Antibody variants against a YqcC-like domain-containing protein from Alteromonas

The target, an Alteromonas YqcC-like domain-containing protein: MNQANSSRHLAFINALEQLEAVMQQDGVWPDEVPNDQALKNAIGSKVPFAADCFSFEAWLAFVFIPKMRILLSQSHPIPAMQITPAAEVYLSPANQSTLSALKNIDDIASGDIG

The starting antibody Fv: VH: EVQLVQSGAEVKKPGASVKVSCKASGYTFTDYWMHWVRQAPGQGLEWIGGIFPSNGVTKYRRKFQGRVTMTADTSTSTVYMELSSLRSEDTAVYYCTRLFQNPLGFLFDYWGQGTLVTVSS VL: DVQVTQSPSSLSASVGDRVTITCRSSQSFFEDDGKQFLSWYLHKPGKAPQLLIYGASNRASGVPDRFSGSGSGTDFTLTISSLQPEDFATYYCLQLFTYFYTFGQGTKVEIK

In silico complex, binder last:
């Protein structure tokens, strides 16, 4: 792994931790952990953001965040993503900290680190 | 060398608040989360929460949410943890610790010396 | 909530013994091996905790070779190949599951 990728990966890992924190602060972190079958259904969903079986908040908490940590631990490149447009549809406008954290994640993933 | 130096022991009555400080040196303070962990007598380690100093974002274990407040002062490289509405079961040694994350994993690599907080009638 | 349980809760051992401590979580996370989410710490009374192992199997700087970690999924193991006098302590695994950092309840290793 070259040094530029390592720095971007570290920024992304920190951004995932920040997303977790602001989801808690905004009151959008799910109260219950899904059972194994529910999680398998969401991971296997062909609908964007697993909208057929998970709330957007549950998808962030139990599918997106853990999957990204796993990919980074295996030295995979950060995948291209645009989560913010969906977040603006699914989340309340009052959840500004969560929305801002998702924009930061999108920016890091696009290489637009500010 | 990385060092985390905490404030001294505190004795408090139930219902009071305590504020413990953790001064960091030897690294770029604003680049790392600082977390807090406690150990009550005869008990295991218990994670409390953490703060990212550059933007003040905090993350708390659910049972402490509403009673704990963490702040950071970047000019002094110091993190503070304030715990309010103290009970006798909050008697513990409180540690600050730096979170280091990389693709291989996460780790609490450096720890403060601990601060004994005693809550007694 | 995810539970993290260590086994045994305590043990008595002699210098030179091989010691094995397990750490189990109540939930597996994906089909991944989960190693990045697990670390091990040593804690002696009156001292700060000390990092031993991160990423399930990577020794932290300065940790002797007698300490090793293994496992994946919901089951992880810390092994001390030949116990030394300074190793009598309480050992903790720490797991990150989503946003929670959860310590196991600890394993106290005592002199017999």
């Amino acid at each position: 792994m070259n040094q530029a990728n390592s720095s971007r990966h570290l920024a992304f890992i920190n951004a995932l931790e920040q997303l977790e924190a602001v989801m808690q602060q905004d009151g959008v972190w799910p109260d219950e952990v899904p059972n194994d079958q529910a999680l398998k259904n969401a991971i296997g969903s062909k609908v964007p953001f697993a909208a057929d079986c998970f709330s957007f908040e549950a998808w962030l908490a139990f599918v997106f965040i853990p999957k990204m940590r796993i990919l980074l631990s295996q030295s995979h490149p950060i995948p291209a993503m645009q989560i913010t447009p969906a977040a603006e549809v699914y989340l309340s406008p009052a959840n500004q900290s969560t929305l801002s954290a998702l924009k930061n994640i999108d920016d890091i993933a696009s290489g637009d680190i500010g | 060398e990385v060092q985390l130096v905490q404030s001294g022991a505190e004795v408090k009555k139930p219902g009071a608040s305590v504020k413990v400080s953790c001064k960091a040196s030897g690294y770029t303070f604003t680049d790392y989360w600082m977390h807090w962990v406690r150990q009550a007598p005869g008990q295991g380690l218990e994670w409390i929460g953490g703060i990212f100093p550059s933007n003040g974002v905090t993350k708390y274990r659910r049972k402490f949410q509403g009673r704990v407040t963490m702040t950071a002062d970047t000019s002094t490289s110091t993190v503070y943890m304030e715990l309010s509405s103290l009970r006798s079961e909050d008697t513990a040694v409180y540690y600050c610790t730096r979170l280091f994350q990389n693709p291989l994993g996460f780790l609490f690599d450096y720890w403060g010396q601990g601060t004994l907080v005693t809550v007694s009638s | 909530d995810v539970q993290v349980t260590q086994s045994p809760s305590s043990l008595s051992a002699s210098v030179g013994d091989r010691v094995t401590i397990t750490c189990r979580s109540s939930q597996s996370f994906f089909e991944d091996d989960g190693k990045q989410f697990l670390s091990w710490y040593l804690h002696k009374p009156g001292k700060a905790p000390q990092l031993l192992i991160y990423g399930a199997s990577n020794r932290a700087s300065g940790v002797p070779d007698r300490f090793s970690g293994s496992g994946s999924g919901t089951d992880f193991t810390l092994t001390i190949s030949s116990l030394q006098p300074e190793d009598f302590a309480t050992y903790y695994c720490l797991q990150l599951f989503t946003y929670f950092y959860t310590f196991g309840q600890g394993t106290k290793v005592e002199i017999k």

The site was mostly helical. One stretch, from L10 to Q25, set the acids E17 and E20 among amide and aliphatic side chains. A second, partly loop, included W29, V33, L39 and I43, and a third ran from F62 past R69 to S75.

All structures and outcomes here were computed, and none was measured in an assay. Antibody residues are marked VH or VL and numbered sequentially along each chain, while unmarked residues are the target's. Each variant was made from the best design so far, the incumbent, and compared with it.

1. The swap VH Q101->L replaced an amide in CDR-H3 with a hydrocarbon. The glutamine had no assignable contacts, because the starting Fv could not be placed reliably on the target. The predicted effect was negative. Placement remained uncertain, leaving no structural explanation.

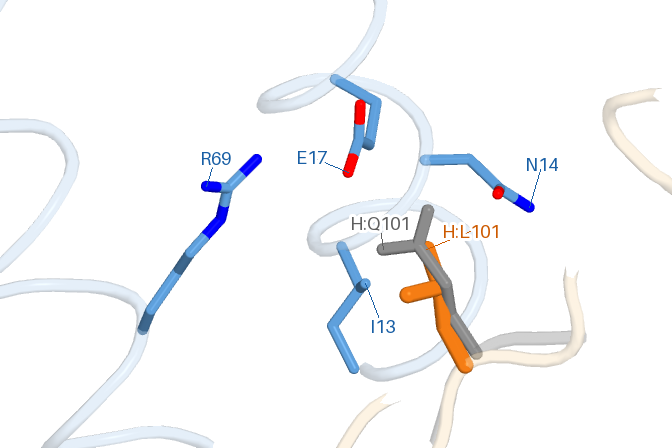
VH Q101->L is shown with I13, N14, E17 and R69, the old side chain in gray, the new in orange and target residues in blue. These views use one predicted model apiece and draw its polar contacts as dashes; the discussion ignores those that don't recur across predictions.

2. VH N102->W/P103->M put two large side chains into CDR-H3 and removed a proline, again where the original contacts were unknown. The variant was inferior by the score. It too lacked a dependable orientation, so neither swap could be blamed, and the start remained the incumbent.

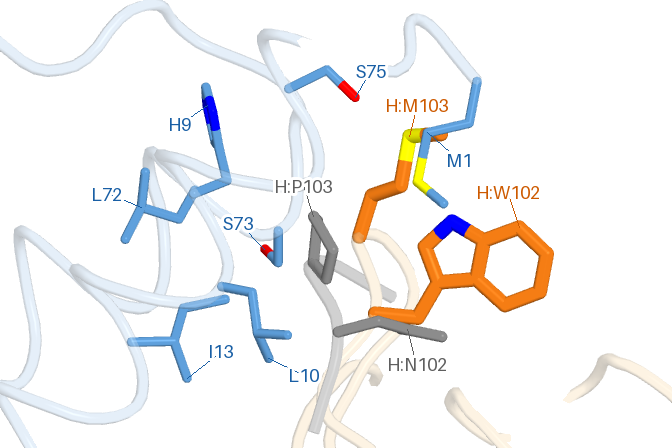
VH N102->W/P103->M is shown with target residues including L10, I13, L72 and S73.

3. VH T58->A trimmed a CDR-H2 threonine, whose partners were likewise unknown, to a methyl side chain. The modelled interaction got stronger, and the variant became the incumbent. The Fv now had a defined position, with the backbone of VH A58 hydrogen-bonded to Q25. Removing a branched side chain may have helped this loop settle against the helix.

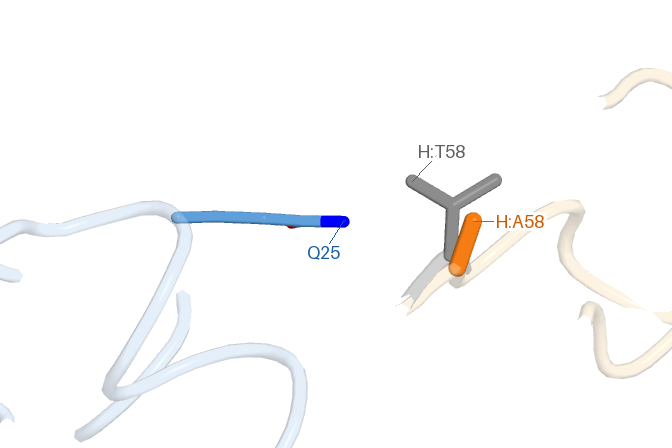
VH T58->A is shown with Q25.

4. VH F106->Y/VL Y99->A altered both third CDRs. VH F106 had no lasting contact, whereas VL Y99 lay against E20, Q24 and W29 and made a backbone hydrogen bond to E20. The pair was superior by the score and was kept. VH Y106 reached R69, and VL A99 still touched E20 and W29. Backbone hydrogen bonds formed from VH D31 to N14 and VL S28 to D36, although VH H35 lost its bond to E17. The Fv seemed to have shifted its seating, for which either swap could have been responsible.

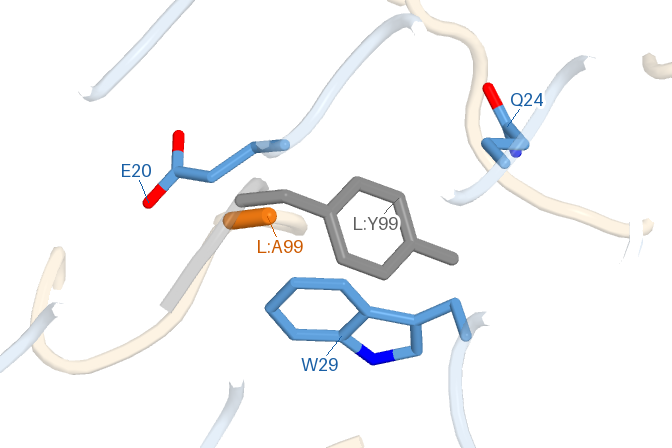
VL Y99->A is shown with E20, Q24 and W29.

5. VH V57->Y/VL L96->E added bulk to CDR-H2 and charge to CDR-L3. The valine had grazed Q18, A21, V22 and Q25, and the leucine's backbone had hydrogen-bonded to R69. By the model, this variant was far less likely to bind. It could no longer be placed reliably, so crowding by the tyrosine and burial of the glutamate were only conjectures.

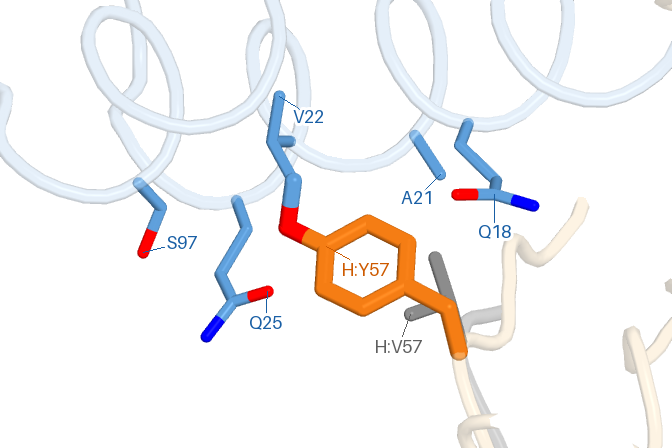
VH V57->Y is shown with Q18, A21, V22, Q25 and S97.

6. VH L107->H put a polar ring at a CDR-H3 position that made no persistent contact with the target. The predicted effect was positive, and the swap was carried forward. The histidine made no such contact either, and several others disappeared, including VH Y106 with R69 and VL F30 with I43. The contacts did not explain the gain.

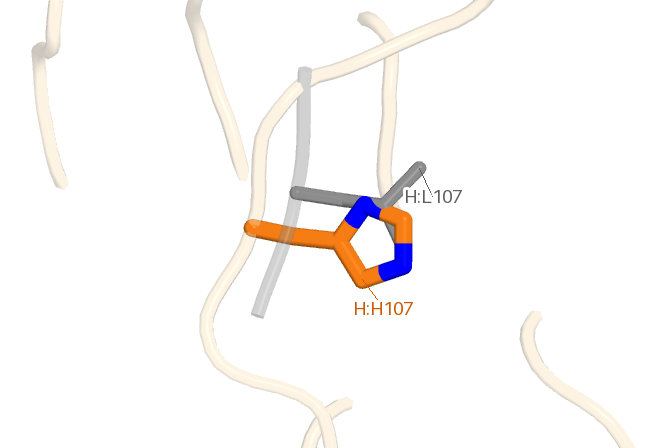
VH L107->H is shown with no target residue near enough to draw.

7. VH A58->T restored threonine where the alanine's backbone bonded to Q25. The modelled interaction got much weaker. That bond survived, but VH F52 left Q18 and VL F29 left V33 and F62, while VL F30 regained I43. Alanine's advantage therefore probably lay in how it let the Fv sit.

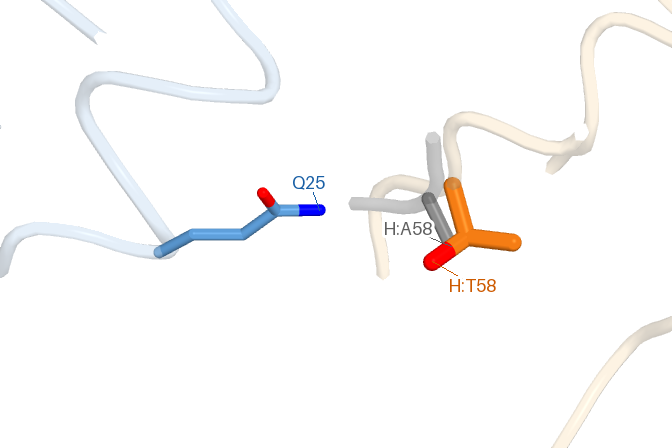
VH A58->T is shown with Q25.

8. VH N55->Q/VL F97->D lengthened a CDR-H2 amide that hydrogen-bonded to Q18, and put an acid in place of a CDR-L3 ring that brushed R69. The result was inferior by the score. VH Q55 touched Q18 without the bond, VL D97 formed no lasting pair with R69, and VL L96 lost its backbone bond to that arginine. Either missing bond could have mattered.

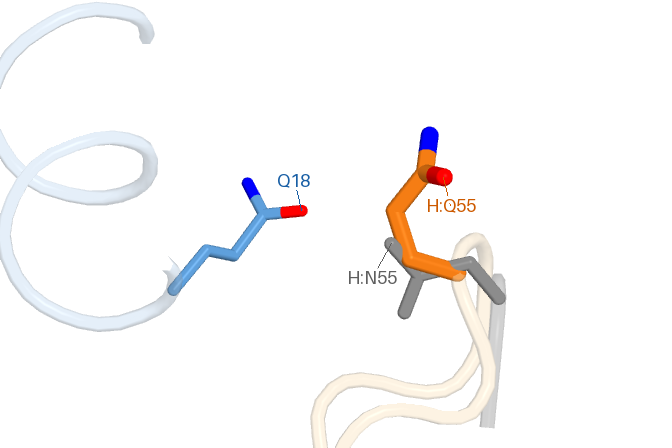
VH N55->Q is shown with Q18.

9. VH A58->T/P103->T replaced both the alanine bonded to Q25 and a CDR-H3 proline resting on S73. The predicted effect was strongly negative. VH T58 kept the backbone bond and added another hydrogen bond to Q25, while VH T103 only skimmed L72, S73 and S75. VH T58 alone had been very costly in variant 7, so the proline's share was unclear.

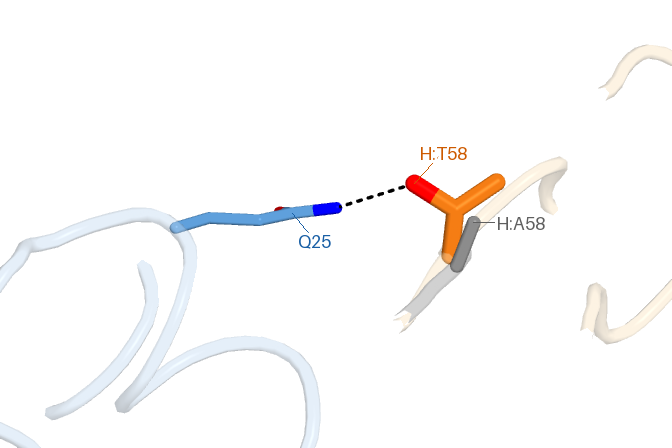
The VH A58->T swap is shown beside Q25.

10. VH L99->F/Q101->H introduced two rings into CDR-H3. The leucine had lacked a regular partner, and the glutamine had touched I13. The model rated this variant more likely to bind, making it the incumbent. VH F99 lay against E17, and VH H101 spanned I13 and S73. In CDR-H1, VH D31 gained L10 and N14, and VH W33 gained N14. The rings plausibly filled the space between Fv and target helices more completely.

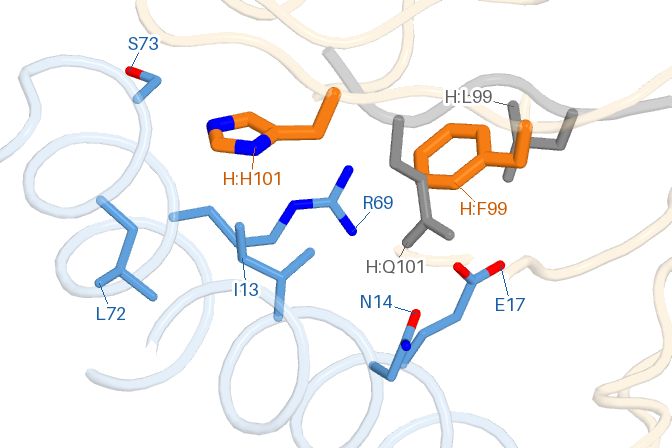
VH L99->F/Q101->H is shown with I13, N14, E17, R69, L72 and S73.

11. VL F29->L shrank a CDR-L1 side chain nestled against V33, L39 and F62. The modelled interaction got weaker. Leucine held none of those contacts consistently, suggesting that this hydrophobic patch needed the reach and broad face of a ring.

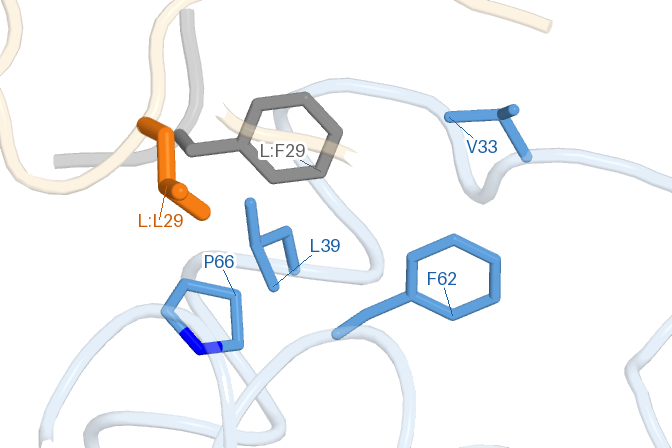
VL F29->L is shown with V33, L39, F62 and P66.

12. VL F37->W/F100->Y enlarged two aromatics, the first lying on R69 and I70 and the second on Q24 and W29. By the score, the variant was far inferior. VL W37 kept the same partners, while VL Y100 hydrogen-bonded to W29 and traded Q24 for V33. Meanwhile E17 lost its bond with VH H35 and its packing with VH K59, which drew near the like-charged R69. The added bulk may have pushed VH out of register.

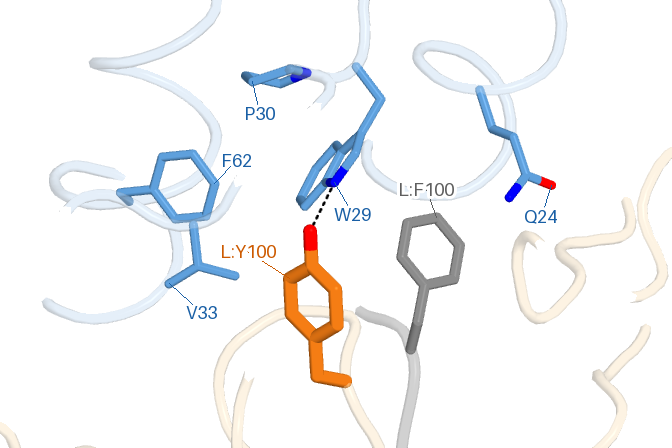
VL F100->Y is shown with Q24, W29, P30, V33 and F62.

13. VH H101->Q/VL F29->L removed the ring spanning I13 and S73 along with the ring on V33, L39 and F62. A large negative effect was predicted. The glutamine kept only I13, the leucine kept only L39, and VH K59 approached R69. The loss exceeded that of variant 11, suggesting that both rings contributed.

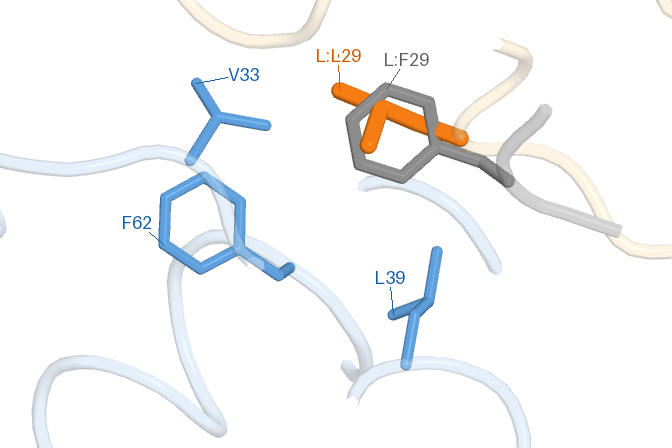
VL F29->L is shown with V33, L39 and F62.

14. VL Q36->G/A99->Y deleted a CDR-L1 side chain touching S73 and restored tyrosine where alanine met E20 and W29. Binding became far less likely, by the model. VL G36 scarcely reached S73. VL Y99 gained hydrogen bonds to E20 and Q24, but VL S28 lost its bond to D36, and VL F29 lost V33 and L39. Either the tyrosine's bulk or the glycine's flexibility could have displaced CDR-L1, outweighing the local gains.

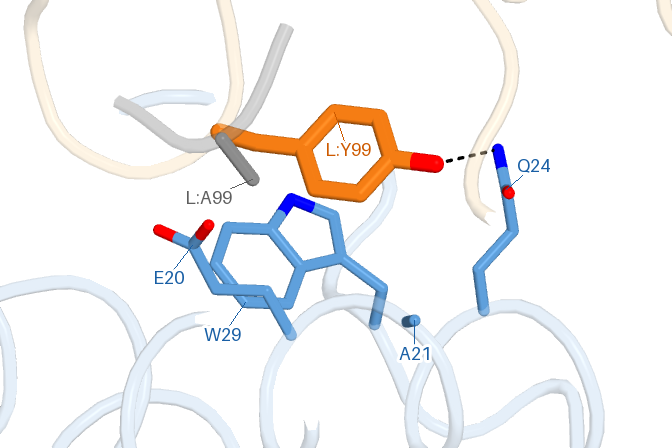
VL A99->Y is shown with E20, A21, Q24 and W29.

15. VH W33->Y/F52->L reduced two aromatics in CDR-H1 and CDR-H2. Both had covered N14 and Q18, and the tryptophan had also covered E17. The predicted effect was negative. VH Y33 touched E17 and bonded to the backbone of Q18, VH L52 kept only N14, and VH H35 lost its bond to E17. The smaller pair probably covered this helix less well.

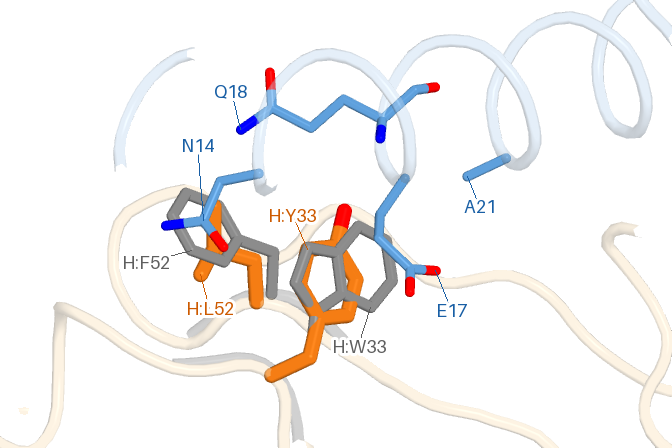
VH W33->Y/F52->L is shown with N14, E17, Q18 and A21.

16. VH H101->Q changed only the histidine between I13 and S73. The modelled interaction weakened. Glutamine retained I13 but not S73, and VH W33 lost N14. This isolated a benefit of the histidine, probably from bridging the two helices, while leaving the separate worth of VH F99 unknown.

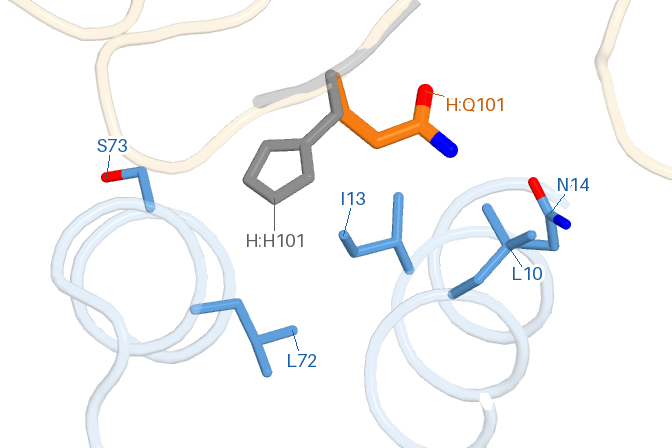
VH H101->Q is shown with L10, I13, N14, L72 and S73.

The best design was variant 10, far superior to the start by the score and with a confidently predicted interface. It carried VH T58->A/L99->F/Q101->H/F106->Y/L107->H and VL Y99->A.

Its sequence: VH: EVQLVQSGAEVKKPGASVKVSCKASGYTFTDYWMHWVRQAPGQGLEWIGGIFPSNGVAKYRRKFQGRVTMTADTSTSTVYMELSSLRSEDTAVYYCTRFFHNPLGYHFDYWGQGTLVTVSS VL: DVQVTQSPSSLSASVGDRVTITCRSSQSFFEDDGKQFLSWYLHKPGKAPQLLIYGASNRASGVPDRFSGSGSGTDFTLTISSLQPEDFATYYCLQLFTAFYTFGQGTKVEIK

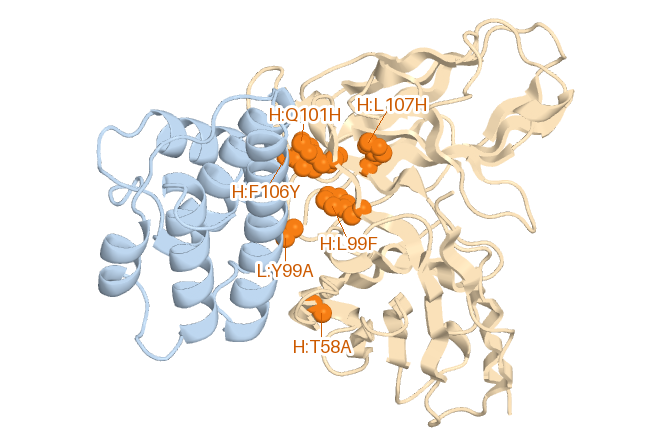
The whole final complex is shown with the target in pale blue, the Fv in pale orange and side chains differing from the start as orange spheres.

Along the target's first helix, the predictions favored large aromatics at VH W33 and VH F52, with the short amide of VH N55 bonding to Q18. E17 was met by VH F99, by hydrogen bonds from VH H35 and VL Y101, and by VH K59, which formed salt bridges with both E17 and E20. At VH 101, histidine reaching I13 and S73 was preferred to glutamine, and glutamine, in the starting design, to leucine. VH Y106 and VL F37 lay against R69, while the patch of V33, L39 and F62 favored phenylalanine over leucine at VL 29.

The predictions also favored alanine over threonine at VH 58 and, for unexplained reasons, histidine at VH 107. On the evidence of paired swaps only, they favored keeping VL 99 small and avoiding extra bulk at VH 57, VL 37 and VL 100, or acids at VL 96 and VL 97. Several inferior variants brought VH K59 close to R69, and several gained a local hydrogen bond while losing packing elsewhere, a trade the predictions did not reward in those cases.